# Mutating a minibinder against a DUF3850 domain-containing protein

The target was a DUF3850 domain-containing protein.

Target sequence: MTQHMLNCYPEYFEAIMYGTKTFECRYNDRDFKVGDELLLREYDPKKGYTYPYRCIVRKITYILSDFIGLKDGYVILGVTNEPIDYF

Starting binder sequence: MRHIKLKKVEEVIKIEEDSVIFKYRGYTFKLEKDEEGEYHLLLKVKYEHKGVDLRLYYMPTEPVIKNEEDLLKLANRQIKVVEERLKEEEKQ

Backbone model:
């Protein structure tokens, strides 16, 4: 199990936080695996981190890769809707 | 964390070489050292909003923490920020 730290824009962060968005589309530069965790850090593309910044943790439950509708090298990471404790 | 003794918190939950988890003013915090040796104080927030159970972590840039007084001063400031944000959510 690996925990992957990813920046997440505020609109998408909110959607994942409330469970209306249960996936991430990412360039696969991390060797993502089912069962790994995502630590999502709220990050504004214009301002960067707004301190103190918010984080949530989600578990990868499904990976769509090598799909004709995806740009080469990209994956869709399906995640749990339930929060996971960092501590 | 042997060099910071916690006498004024509500409960020390867990002590590890590079971190301590404690309760203070009804909130759970973690003080941890990162790979670069910098200390971070994280605040766990759990609440219900719009029918959803939420679990968030707040992570500030923090000043140098030398003792319990410094730590609790930062903890109080983080609580204030969180409570202000939660009040703003109630207006929506």
């Amino acid at each position: 199990m690996t925990q992957h730290m990813l920046n997440c824009y505020p609109e998408y962060f909110e959607a994942i936080m409330y469970g209306t968005k249960t996936f991430e589309c990412r360039y696969n530069d991390r060797d993502f695996k089912v069962g790994d965790e995502l630590l999502l850090r709220e990050y504004d593309p214009k301002k960067g981190y707004t301190y103190p910044y918010r984080c949530i943790v989600r578990k990868i439950t499904y990976i769509l890769s090598d799909f004709i509708g995806l740009k080469d090298g990209y994956v869709i990471l399906g995640v749990t809707n339930e929060p996971i404790d960092y501590f | 964390m042997r060099h910071i003794k916690l006498k004024k918190v509500e409960e020390v939950i867990k002590i590890e070489e590079d971190s301590v988890i404690f309760k203070y003013r009804g909130y759970t915090f973690k003080l941890e050292k990162d790979e670069e040796g910098e200390y971070h104080l994280l605040l766990k927030v759990k609440y219900e909003h719009k029918g959803v159970d939420l679990r968030l972590y707040y992570m500030p840039t923090e000043p140098v923490i030398k003792n319990e007084e410094d730590l609790l001063k930062l903890a109080n400031r983080q609580i204030k920020v969180v409570e202000e944000r939660l009040k703003e959510e109630e207006k929506q």

All structures and outcomes here were predicted by computer, and none was measured in an assay.

## 1. R55M

R55M, in binder strand 5, was predicted to leave binding about unchanged and was not kept. Arginine had lain against target P83 and formed a salt bridge with target D85. In a shifted pose, methionine met target M17, R54 and I56 instead, and the backbone hydrogen bond to target C55 passed from binder Y57 to L56. Gains and losses may have cancelled.

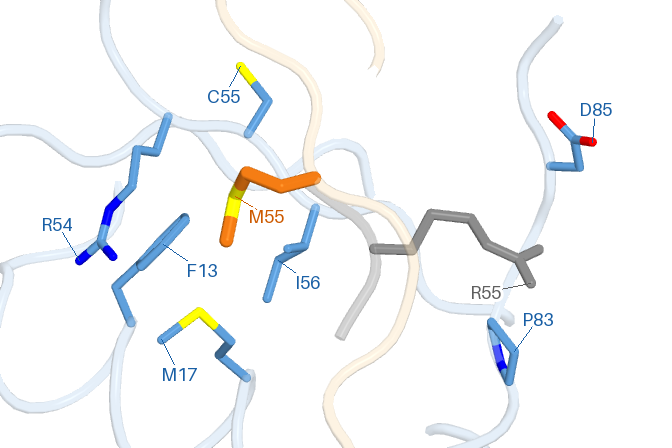
R55M, with the old side chain gray, the new one orange, and target residues including M17, R54, I56, P83 and D85 blue. Each close-up shows one of several predicted models, with close polar atoms joined by dashes; the text counts only contacts that most of the models share.

## 2. D53F

The strand 5 mutation D53F was predicted to be harmless, without improving on the starting design. Aspartate and phenylalanine each only grazed target P83, which suggests that the ring found little surface to cover.

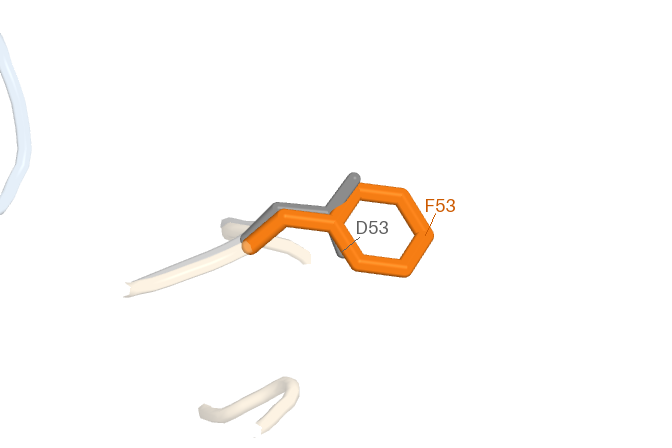
D53F, with no target residue near enough to draw.

## 3. Y57R

With Y57R in strand 5, the variant was predicted to bind far more weakly and was dropped. Tyrosine had paired its backbone with target C55, and had both packed against and hydrogen-bonded to target D85, Y86 and F87. Arginine merely brushed target R54 and C55. A flexible, charged chain apparently could not replace a ring against the target's aromatic tail.

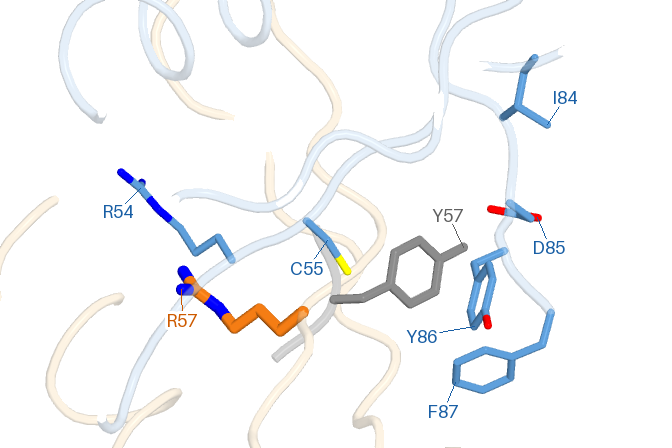
Y57R, with target R54, C55 and I84 through F87.

## 4. K30T

K30T, in strand 3, was predicted to be very harmful, so the starting design stayed. Lysine had rested against target F87, perhaps using the long hydrocarbon stem that threonine lacks. The variant could not be placed reliably on the target, leaving no new contacts to test that idea.

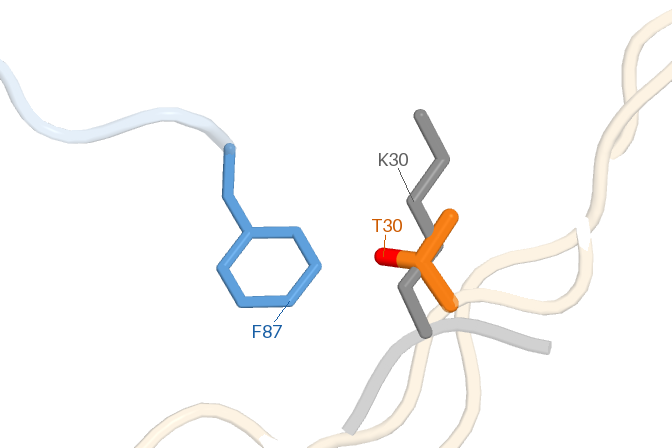
K30T beside target F87.

## 5. M59F and T61W

Together, M59F and T61W in strand 5 made little difference to predicted binding and were set aside. Methionine had packed against target Y53 and shared a backbone hydrogen bond with it, while threonine had contacted target Y51. Both new rings only skimmed target Y51, with phenylalanine also near P52. A new salt bridge from binder E89 to target R54 may have offset the losses.

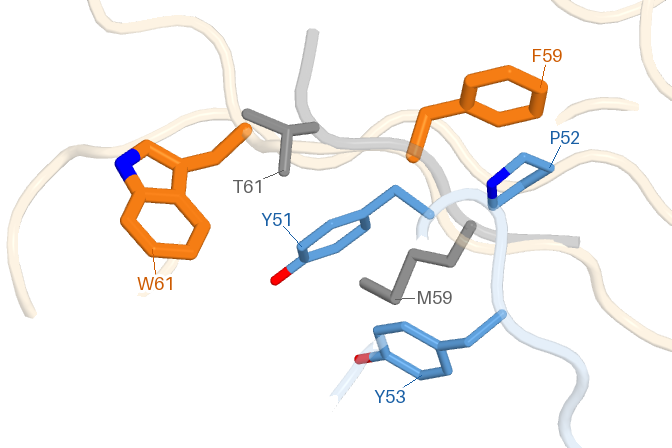
M59F and T61W, with target Y51, P52 and Y53.

## 6. R55I

The R55I variant was predicted to bind more tightly and became the best design so far. Isoleucine gave up the salt bridge but kept the packing against target P83 and D85, and binder K46 formed its own salt bridge to D85. Unlike methionine, isoleucine is branched at the beta carbon, a shape that favors strands and may have steadied strand 5.

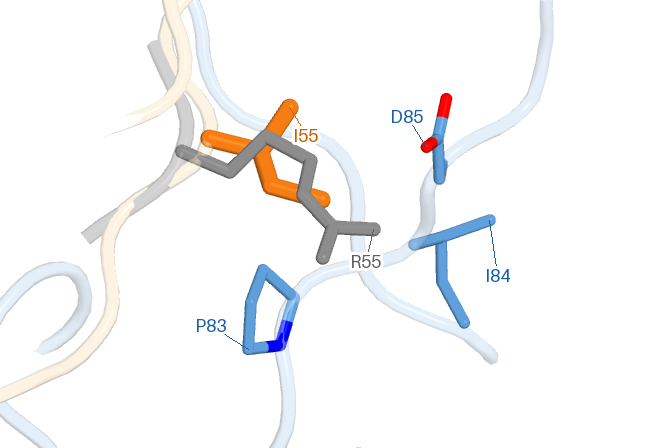
R55I, with target P83, I84 and D85.

## 7. K44Y and K50Y

Combining K44Y in strand 4 with K50Y in a loop was predicted to weaken binding greatly, and neither was kept. Binder K44 had made a salt bridge to target D85 and a hydrogen bond to the backbone of target F87; tyrosine lay against target Y86 instead. Position 50 contacted target Y18 with either residue. The binder shifted, and its T28, K30 and L42 all lost target F87. Removing K44 seemed the likelier cause, but neither mutation was tried alone.

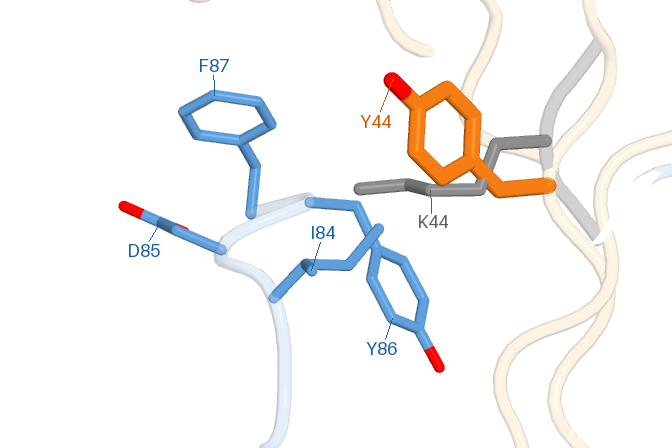
K44Y, with target I84, D85, Y86 and F87.

## 8. L42Y

L42Y, in strand 4, was predicted to be harmful and was discarded. Both side chains packed against target F87. Elsewhere, binder M59 lost contact with target C55, and binder H49 traded packing for a hydrogen bond at target Y18. The polar hydroxyl may have been poorly suited to this largely nonpolar spot.

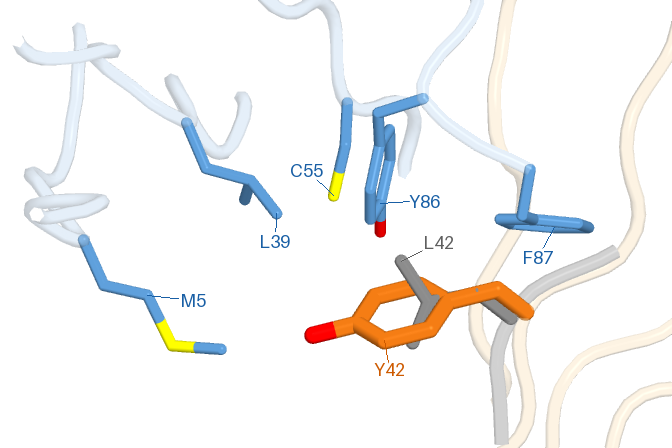
L42Y, with target M5, L39, C55, Y86 and F87.

## 9. E38K

Tighter binding was predicted for E38K in strand 4, which joined R55I in the best design so far. Neither residue made a lasting contact with the target, although binder M59 gained packing against target R41 and binder T61 a hydrogen bond to target Y53. The charge reversal may have acted indirectly, but the contacts did not show how.

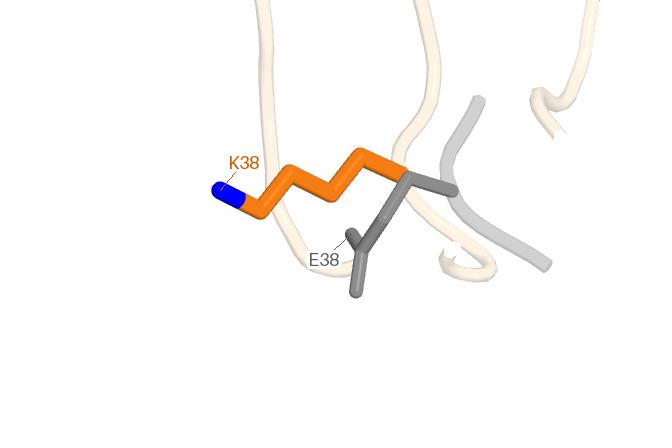
E38K, with no target residue close enough to show.

## 10. P60V

P60V, in strand 5, was predicted to be helpful and was carried forward. Proline had contacted target Y51, whereas valine reached both Y51 and P52. Binder E62 gained a hydrogen bond to target Y51 and binder R85 settled against target P52, though the contacts gained with E38K disappeared. Valine suits a strand better than proline and probably fitted this target loop more closely.

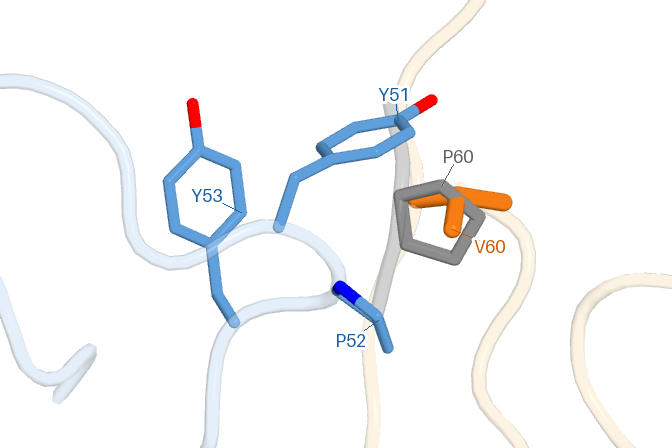
P60V, with target Y51, P52 and Y53.

## 11. F29N and E89L

The variant carrying F29N in strand 3 and E89L in helix 1 was predicted to bind much more weakly and was rejected. Binder F29 had only grazed target F87, as had binder E89 with target Y18, and no reliable pose emerged after the change. Such slight contacts did not explain the loss. Replacing phenylalanine with a polar residue might have disturbed the binder's fold, but the mutations were not separated.

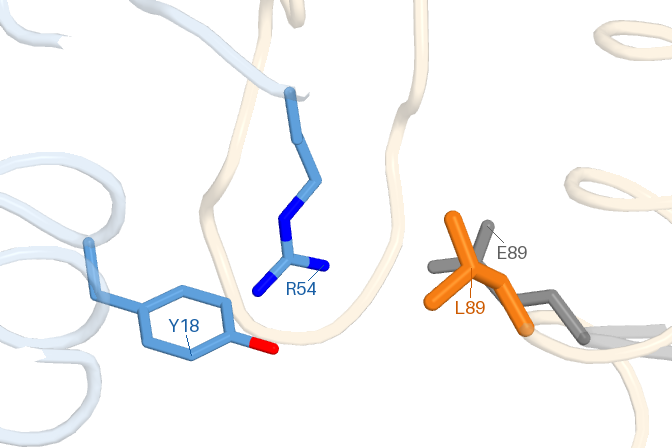
E89L, with target Y18 and R54.

## 12. V81A

Predicted binding held about level with V81A in helix 1, and valine was retained. Alanine still reached target P52, although binder E62 lost its hydrogen bond to target Y51. Valine's extra bulk appeared dispensable.

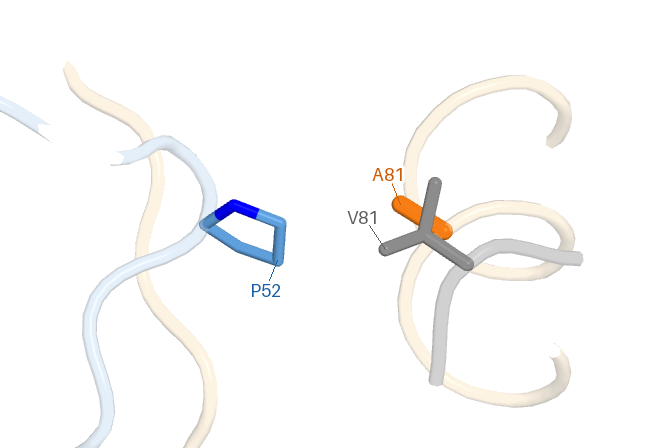
V81A beside target P52.

## 13. L42F

L42F was predicted to be harmless but offered no gain, so leucine stayed in strand 4. Phenylalanine kept the contact with target F87 and added target L39. This pointed to the hydroxyl, more than the ring, as the trouble in L42Y, though that variant had lacked E38K and P60V.

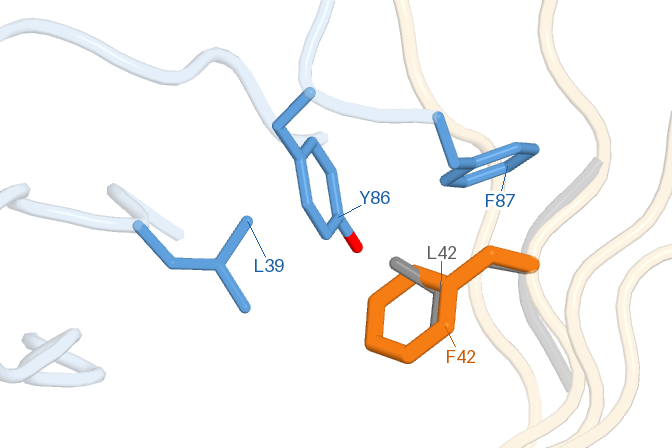
L42F, with target L39, Y86 and F87.

## 14. L56I and T61V

With L56I and T61V, both in strand 5, the variant was predicted to bind more tightly and became the best design so far. Position 56 kept target M17 and exchanged target F13 for R54. At position 61, threonine had only skimmed target R41, Y51 and Y53, whereas valine packed against Y51. Nonpolar, beta-branched residues again seemed to suit this strand, though neither mutation could be credited alone.

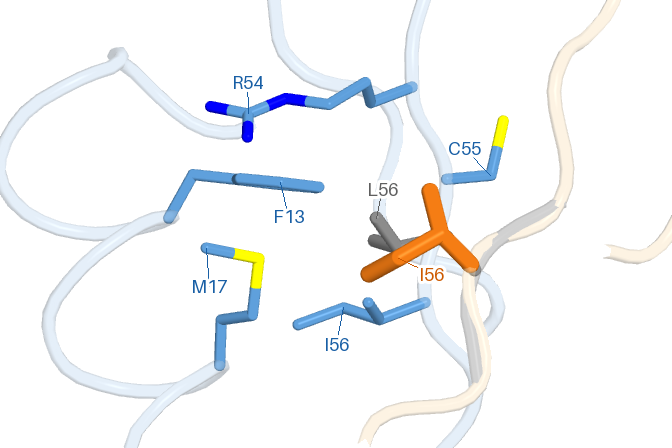
L56I, with target F13, M17, R54, C55 and I56.

## 15. E32G

E32G, in strand 3, was predicted to be neutral and was not adopted. In the best design so far, glutamate only brushed target Y86, so there was probably little to lose. Glycine made no persistent contact, and binder H40 lost its packing against target M5.

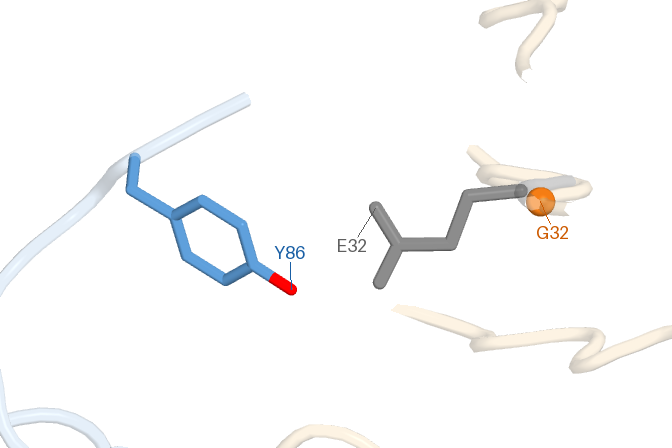
E32G beside target Y86.

## 16. H40Y

The H40Y variant was predicted to bind about as tightly as the best design so far, which stayed unchanged. Histidine and tyrosine each rested against target M5 from strand 4, so either ring seemed adequate. Binder M59 gained target L39, while binder V61 lost target Y51.

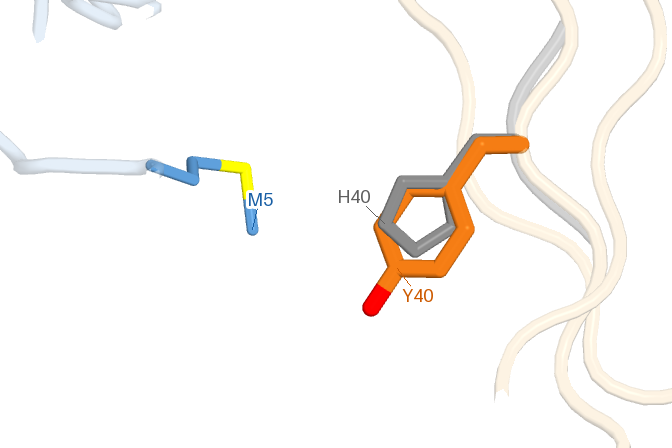
H40Y beside target M5.

## 17. I21Y

No real change in binding was predicted for I21Y in strand 2, and it was not kept. Both side chains lay against target F87, and the larger ring found no additional partner.

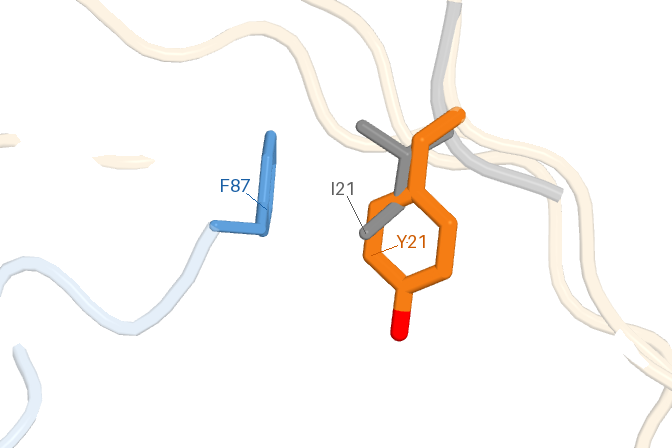
I21Y beside target F87.

## The final design and what the predictions favor

The overall best design carried E38K, R55I, L56I, P60V and T61V. It was predicted to bind far more tightly than the starting design, with a confidently modelled interface.

Final binder sequence: MRHIKLKKVEEVIKIEEDSVIFKYRGYTFKLEKDEEGKYHLLLKVKYEHKGVDLIIYYMVVEPVIKNEEDLLKLANRQIKVVEERLKEEEKQ

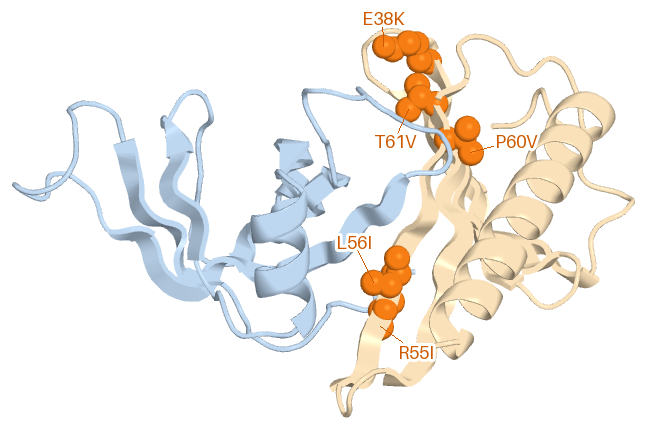
The whole final complex, with the target pale blue, the binder pale orange and the side chains that differ from the start as orange spheres.

The predictions favored a binder whose strand 5 paired with the target's backbone, joining binder Y57 to target C55 and binder M59 to target Y53. Along that strand they favored nonpolar, beta-branched side chains: I55 against target P83 and D85, V60 against target P52 and, tested only together, I56 against target M17 and R54 with V61 against target Y51. Lysine was also preferred to glutamate at binder position 38, despite having no steady contact.

They also favored enclosing the target's tail. Binder I21, T28, K30, L42 and the aromatic Y57 gathered around target F87, while the positive K44 and K46 paired with target D85. Larger rings at binder positions 21, 40, 42 and 53 brought no predicted gain. The changes to avoid were Y57R, K30T and, less severely, L42Y, along with the pairs K44Y with K50Y and F29N with E89L.